The binder covers a stretch of helices, strands and loops on a GNAT-family acetyltransferase from Polaribacter. All structures and binding effects described here come from computation, not from laboratory tests.

Target sequence: MKIRLSKIEDIPEIMIIINDAKTYLASLKIDQWQNGYPNAEQVENDINNGESYVVVNDENQIMATSMFTLRKEPTYKEVIDGNWVISEDDIYGVIHRMAIKKEHRKLGLATLLFDEFHQQLKKKTYKV

Starting 78-residue minibinder: QNKFNVKALRKFMKKVYKELAKAKKPKEKKKLLKKLKGDEGGLKMRPVYDPDKDPAGVLVIMKKDKLPMIVPMDTVFD

Modelled complex:
Amino acid sequence: MKIRLSKIEDIPEIMIIINDAKTYLASLKIDQWQNGYPNAEQVENDINNGESYVVVNDENQIMATSMFTLRKEPTYKEVIDGNWVISEDDIYGVIHRMAIKKEHRKLGLATLLFDEFHQQLKKKTYKV
Amino acid sequence: QNKFNVKALRKFMKKVYKELAKAKKPKEKKKLLKKLKGDEGGLKMRPVYDPDKDPAGVLVIMKKDKLPMIVPMDTVFD
């Protein structure tokens, strides 16, 4: 298994994973992702920004997807609770739209993605 | 080594979901979230919420290197 940047031609396969996740959330009566978001246009924007990732097997079949950015997102510049404040000057990462293919859940794919994104944040922060 | 503790994060995100479900108004959601903290599995975790924008999220800091990541509730990893 390996992580790579998503390509435009991956969008149909990514959307299958995302749509299956929407159905899964609905089966748990969770209100997340039930209004059309994420859609293919959002994934295309993530890809065009170089911020969309997939986990693939040896046959290049997509097993998981996620977006990750080091860009500032004004929505998260403040923390609701206490002394932990994220400001426009802080270096931080943001993860969006992660979904794991149903048959590949519990294989540690989320850990693989989080570890990759943590390493990118570390490199940005310490310039290594 | 130093694998990200996804189990700890998932557990804390469930707590955030449960608190958010208790209220519909942004002011009430903020009040409920103010008291939530996570310190488990090598992670320090706190909710983040902006009622004018997208869903609440979690600020996650790995204790070993204190690097911050934000994980909004638009993430499905179970």

Every edit is in the binder, and each mutant is compared with the parent, the best design so far.

## Mutant 1

Do Y17R and I61E improve affinity? Yes, predicted affinity improves, and this becomes the parent. In the first helix, Y17 hydrogen-bonds to target Q32, whereas arginine lies against target I30. Strand position 61 touches target W84 either way, and binder K37 gains a salt bridge to target D81. Neither edit can be credited alone.

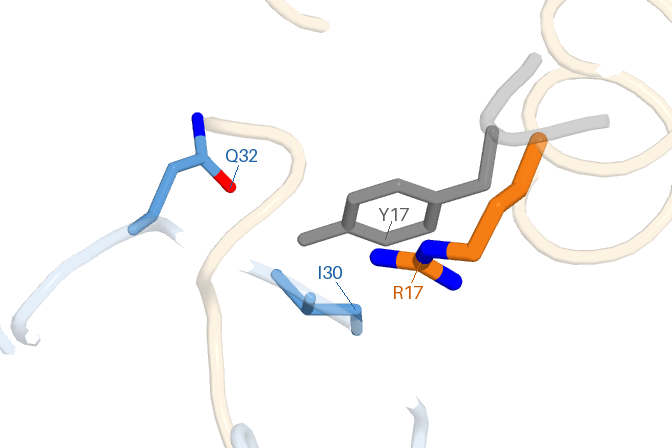
Y17R beside target I30 and Q32, with the old side chain gray, the new one orange and target residues blue. Dashes in these pictures mark polar contacts in a single prediction; the description keeps to bonds found in a majority of the models.

## Mutant 2

Does P55R raise, lower or preserve binding? It raises predicted binding and is carried forward. The proline in the third strand only grazes target Q32. Arginine packs against it, so longer reach probably helps.

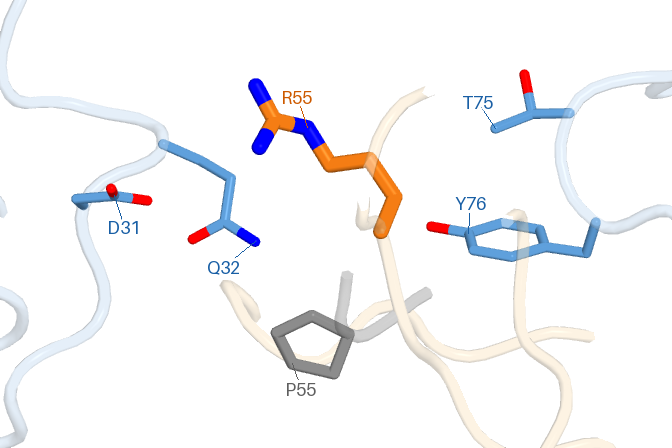
P55R with target D31, Q32, T75 and Y76.

## Mutant 3

Does K66G hurt binding? No, it is predicted to be essentially neutral, and the parent stays. Neither residue at this loop position makes lasting contact with the target.

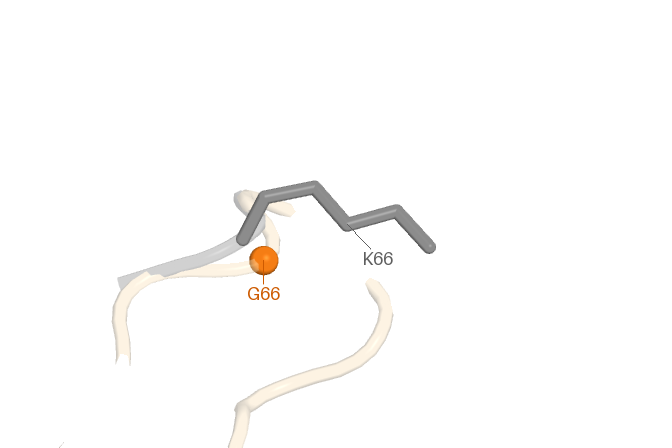
K66G, with no target residue close enough to draw.

## Mutant 4

Does Y49M push affinity up or down? Neither, the prediction suggests. This strand residue hydrogen-bonds to target E78 backbone to backbone, which methionine does just as tyrosine does.

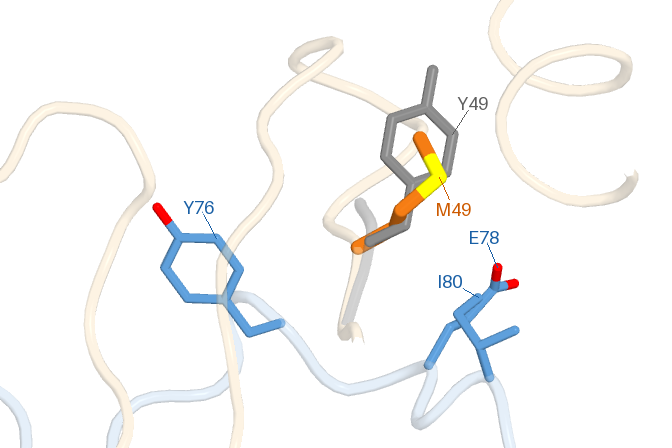
Y49M with target Y76, E78 and I80.

## Mutant 5

Do V48P and D78N weaken the interaction? Yes, the modelled interaction weakens. V48 rests on target Y76 and V79; proline loses both, and neighboring binder P47 loses its backbone bond to target I80. Terminal residue 78 hardly touches the target either way. A distorted strand is plausible, though the edits are not separated.

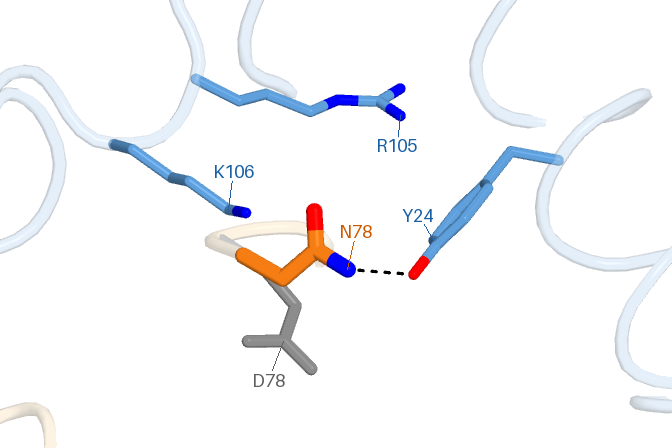
D78N with target Y24, R105 and K106.

## Mutant 6

What do N2L, K30P, D65R and T75S do to target engagement? Engagement is predicted to weaken. Helical K30 loses its salt bridge to target E78. In the loops, D65R trades hydrogen bonds to target H118 and Y126 for a like charge near target K122, T75S loosens contact with target M98, and N2L loses a faint touch. Several losses could contribute.

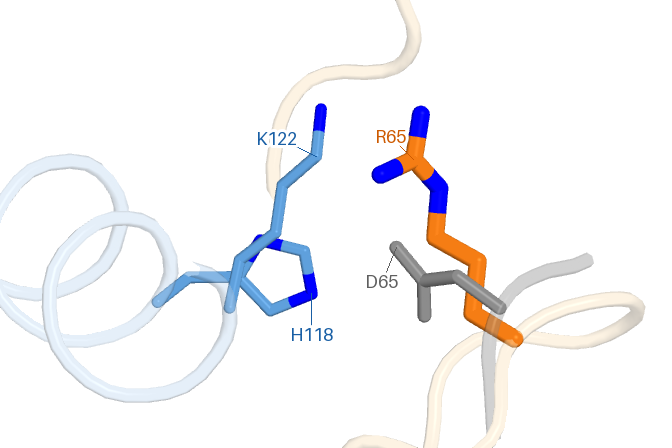
D65R with target H118 and K122.

## Mutant 7

Does D52E improve affinity? No, predicted affinity is steady. The loop aspartate only brushes target K77, and the longer glutamate finds no lasting partner.

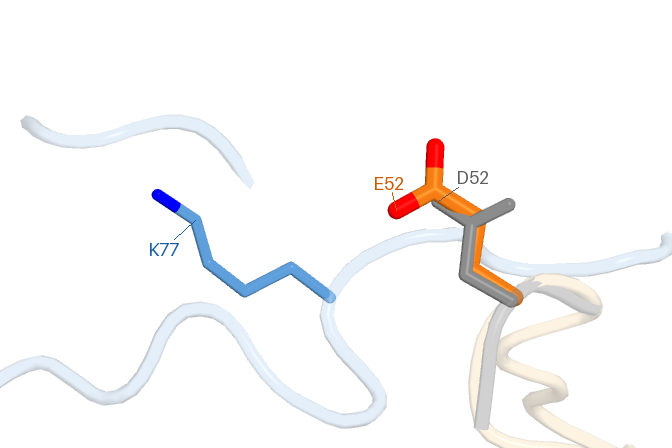
D52E with target K77.

## Mutant 8

Consider K44P, R46K, L59T and F77Y. Do they raise, lower or preserve binding? They lower predicted binding sharply. Along the strands, P44 loses target W84, K46 lacks arginine's salt bridge to target D81, and T59 loses target V79 and I86. Near the terminus, F77 packs on target A110, while tyrosine barely reaches it. Its hydroxyl may suit this nonpolar patch poorly, but no single cause is established.

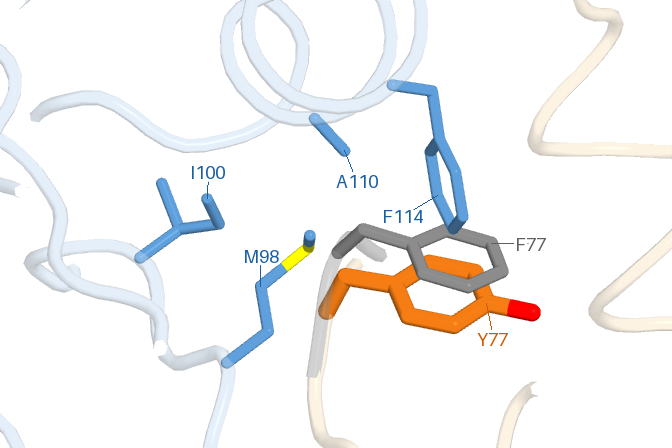
F77Y with target M98, I100, A110 and F114.

## Mutant 9

Do A56E and D74P hurt binding? No, together they are computed to be essentially neutral. Strand residue 56 gains a hydrogen bond to target Q32. In the tail, proline loses aspartate's hydrogen bond to target W33 but still packs there and adds target L25. Gains and losses may cancel.

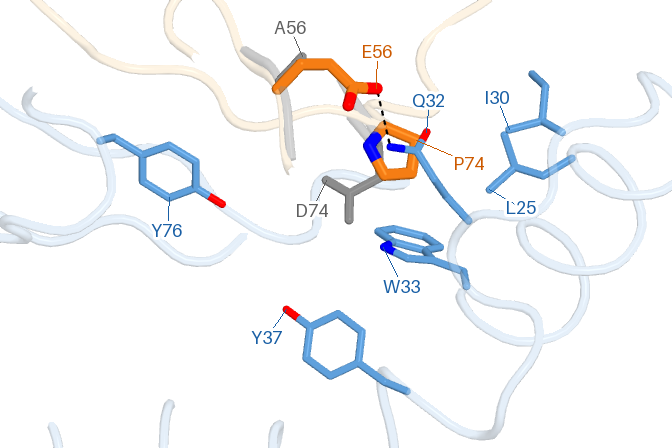
D74P and A56E with target L25, Q32, W33 and Y76.

## Mutant 10

Do R46L and D50N push affinity up or down? Neither direction, in the model. In the second strand, leucine keeps contact with target W84 without the salt bridge to target D81, while N50 adds a hydrogen bond to the backbone of target T75. The bridge seems dispensable, unless the new bond compensates.

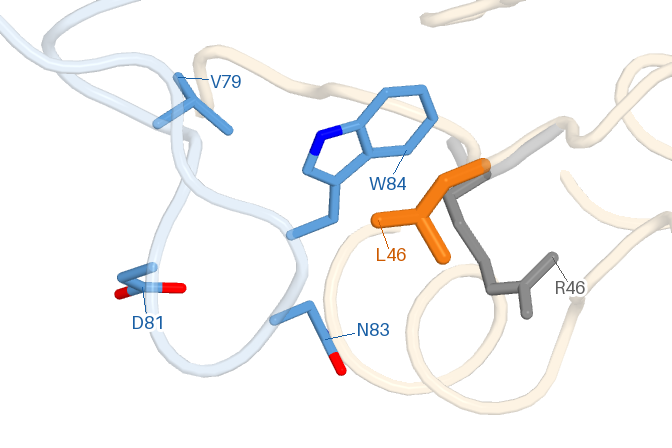
R46L with target V79, D81, N83 and W84.

## Mutant 11

Does E61A weaken the interaction? No, the predicted interaction is essentially unaffected. Alanine still touches target W84, suggesting that mutant 1's gain does not require glutamate's charge here.

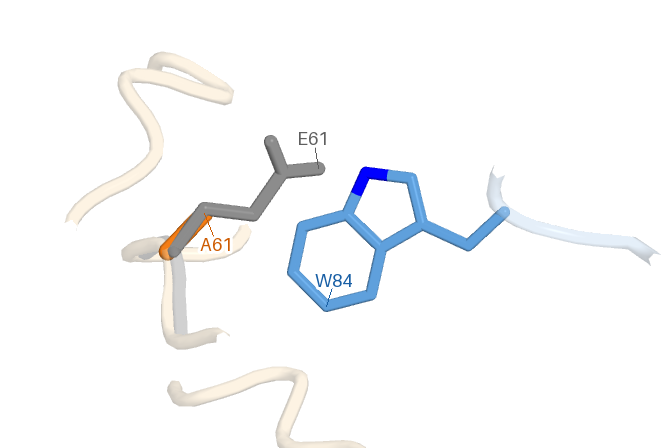
E61A with target W84.

## Mutant 12

What follows for engagement from N2D, F4Y, L59T and L67M? No change is expected. Residue 2 remains peripheral, and Y4 keeps target F114 while adding target H118. T59 loses target V79, and loop residue M67 exchanges target H118 for Y126 along the same helix. L59T alone therefore seems unlikely to explain mutant 8.

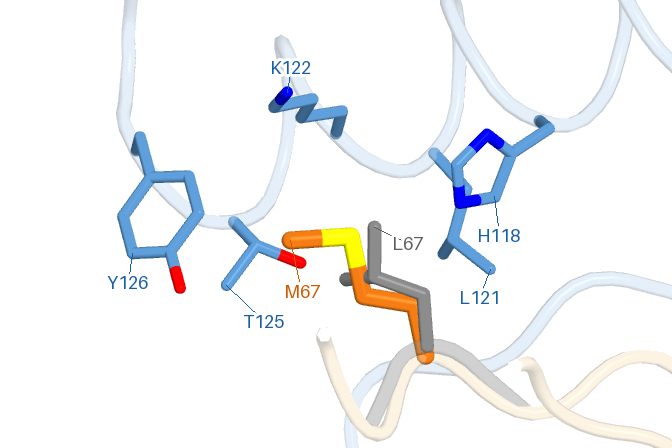
L67M with target H118, L121, K122, T125 and Y126.

## Mutant 13

Do K3R and D50Y improve affinity? No, computed affinity holds steady. Near the N-terminus, arginine turns a faint contact with target D115 into a salt bridge, and residue 50 stays on target T75. Losses elsewhere, including binder K30's bridge to target E78, may offset the gain.

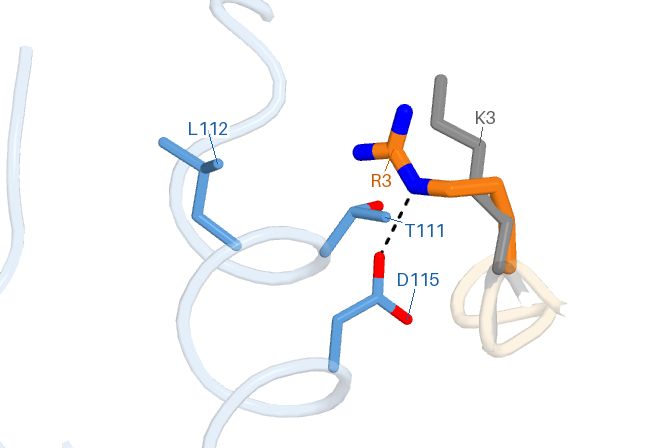
K3R with target T111, L112 and D115.

## Mutant 14

Do K30L, Y49M, K53N and P72A raise, lower or preserve binding? They raise predicted binding, and all pass into the new parent. L30 swaps the salt bridge to target E78 for nonpolar contact with target V79. M49's backbone bond shifts from target E78 to K77, and N53 loses a marginal contact.

In the fourth strand, P72 only packs on target I95, whereas alanine bonds to its backbone and touches target H96. Alanine has the backbone NH that proline lacks, a plausible advantage, though not an isolated one.

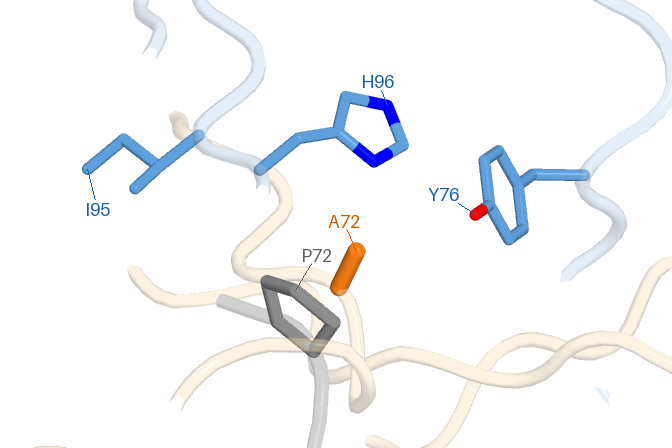
P72A with target Y76, I95 and H96.

## Mutant 15

Do K3R, L9F, P68V and A72V hurt binding? Yes, predicted binding suffers. R3, F9 and V72 keep their predecessors' contacts. Loop residue 68 loses target I86, and binder I70 loses target Y76 and V94. Proline's rigidity or alanine's small size may help seat the strand between them.

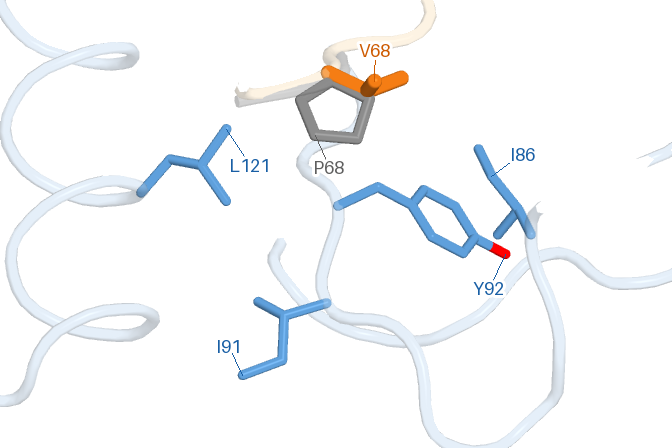
P68V with target I86, I91, Y92 and L121.

## Mutant 16

Does L9T push affinity up or down? Neither, by the prediction. The smaller, more polar threonine still reaches target F114 from the first helix.

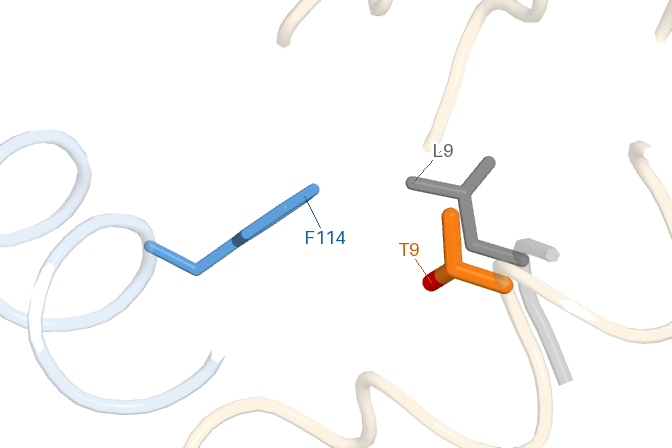
L9T with target F114.

## Mutant 17

Do L33Y and I70L weaken the interaction? Yes, it is predicted to weaken. The bulkier helical Y33 loses leucine's contact with target V79, and binder L30 comes away too. L70 keeps its backbone bonds but loses target Y92. Shape may matter at either position.

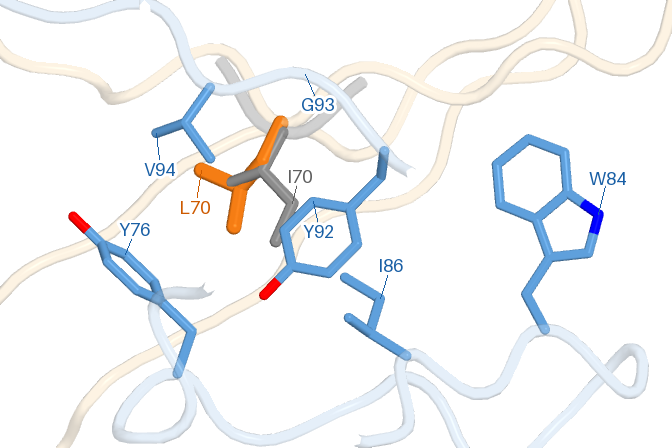
I70L with target Y76, Y92, G93 and V94.

## Mutant 18

What do R10V, G57K, D65I and D74E mean for engagement? Predicted engagement is far weaker, and the model cannot place the binder reliably. In the parent, helical R10 and strand G57 hardly touch the target, and D65 hydrogen-bonds to target H118. D74 now hydrogen-bonds to target Y37 and H96 and forms a salt bridge with target R97. Longer glutamate might disrupt that network, but no new contacts are available to judge by.

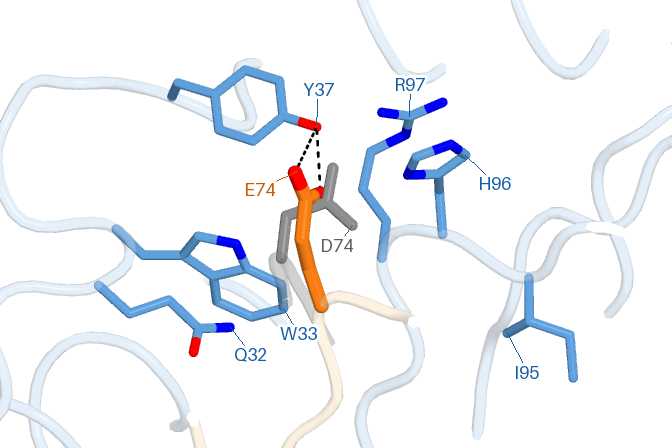
D74E with target Y37, H96 and R97.

## Mutant 19

Do N2H, L33M, R55H and I70G improve affinity? No, predicted affinity drops. Residue 2 stays peripheral, and M33 loses target V79. The shorter H55 gives up arginine's salt bridge to target E73, hydrogen bond to target T75 and packing on target Y76. G70 keeps its backbone bonds but has no side chain to meet target Y76, Y92 and V94. Any of these losses could matter.

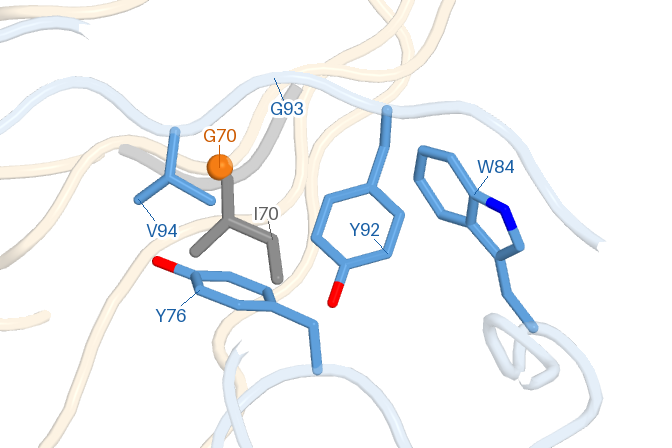
I70G with target Y76, Y92, G93 and V94.

## What the target wants

The best design is mutant 14, predicted to bind far better than the start, with a confidently modelled interface. It carries Y17R, K30L, Y49M, K53N, P55R, I61E and P72A.

Final sequence: QNKFNVKALRKFMKKVRKELAKAKKPKEKLKLLKKLKGDEGGLKMRPVMDPDNDRAGVLVEMKKDKLPMIVAMDTVFD

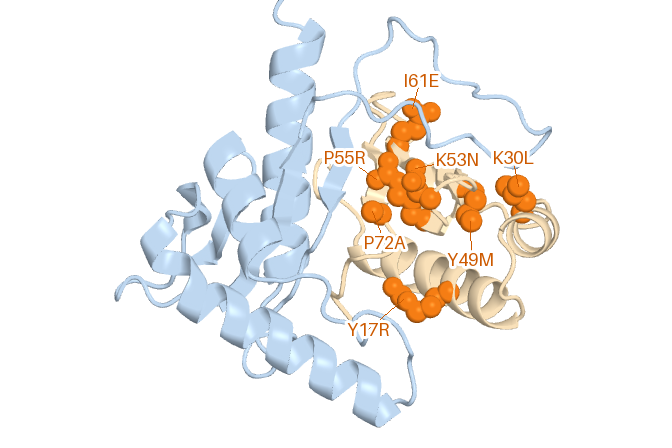
The final complex, with the target pale blue, the binder pale orange and changed side chains as orange spheres.

The predictions favor backbone pairing in two places: binder 68–72 with target G93 and I95, and binder 47–49 with target K77 and V79. Nonpolar side chains surround these bonds. Binder P68, I70 and a small A72 line the first segment, V48 lies on target Y76, and L30 and L33 cover target V79. Binder F4, V6, V71 and F77 gather around target F114.

Among polar residues, the predictions most clearly favor a long arginine at binder 55, which ends up reaching target E73, T75 and Y76. The best design also keeps binder D65 at target H118 and D74 at target R97. Binder positions 9, 49, 52, 61 and 66 tolerate the single edits tried.

Changes to avoid, with the caution that each comes from a combined mutant, include proline at binder 30, 44 or 48, replacing L33, P68 or I70, a positive charge at 65, glutamate at 74 and tyrosine at 77.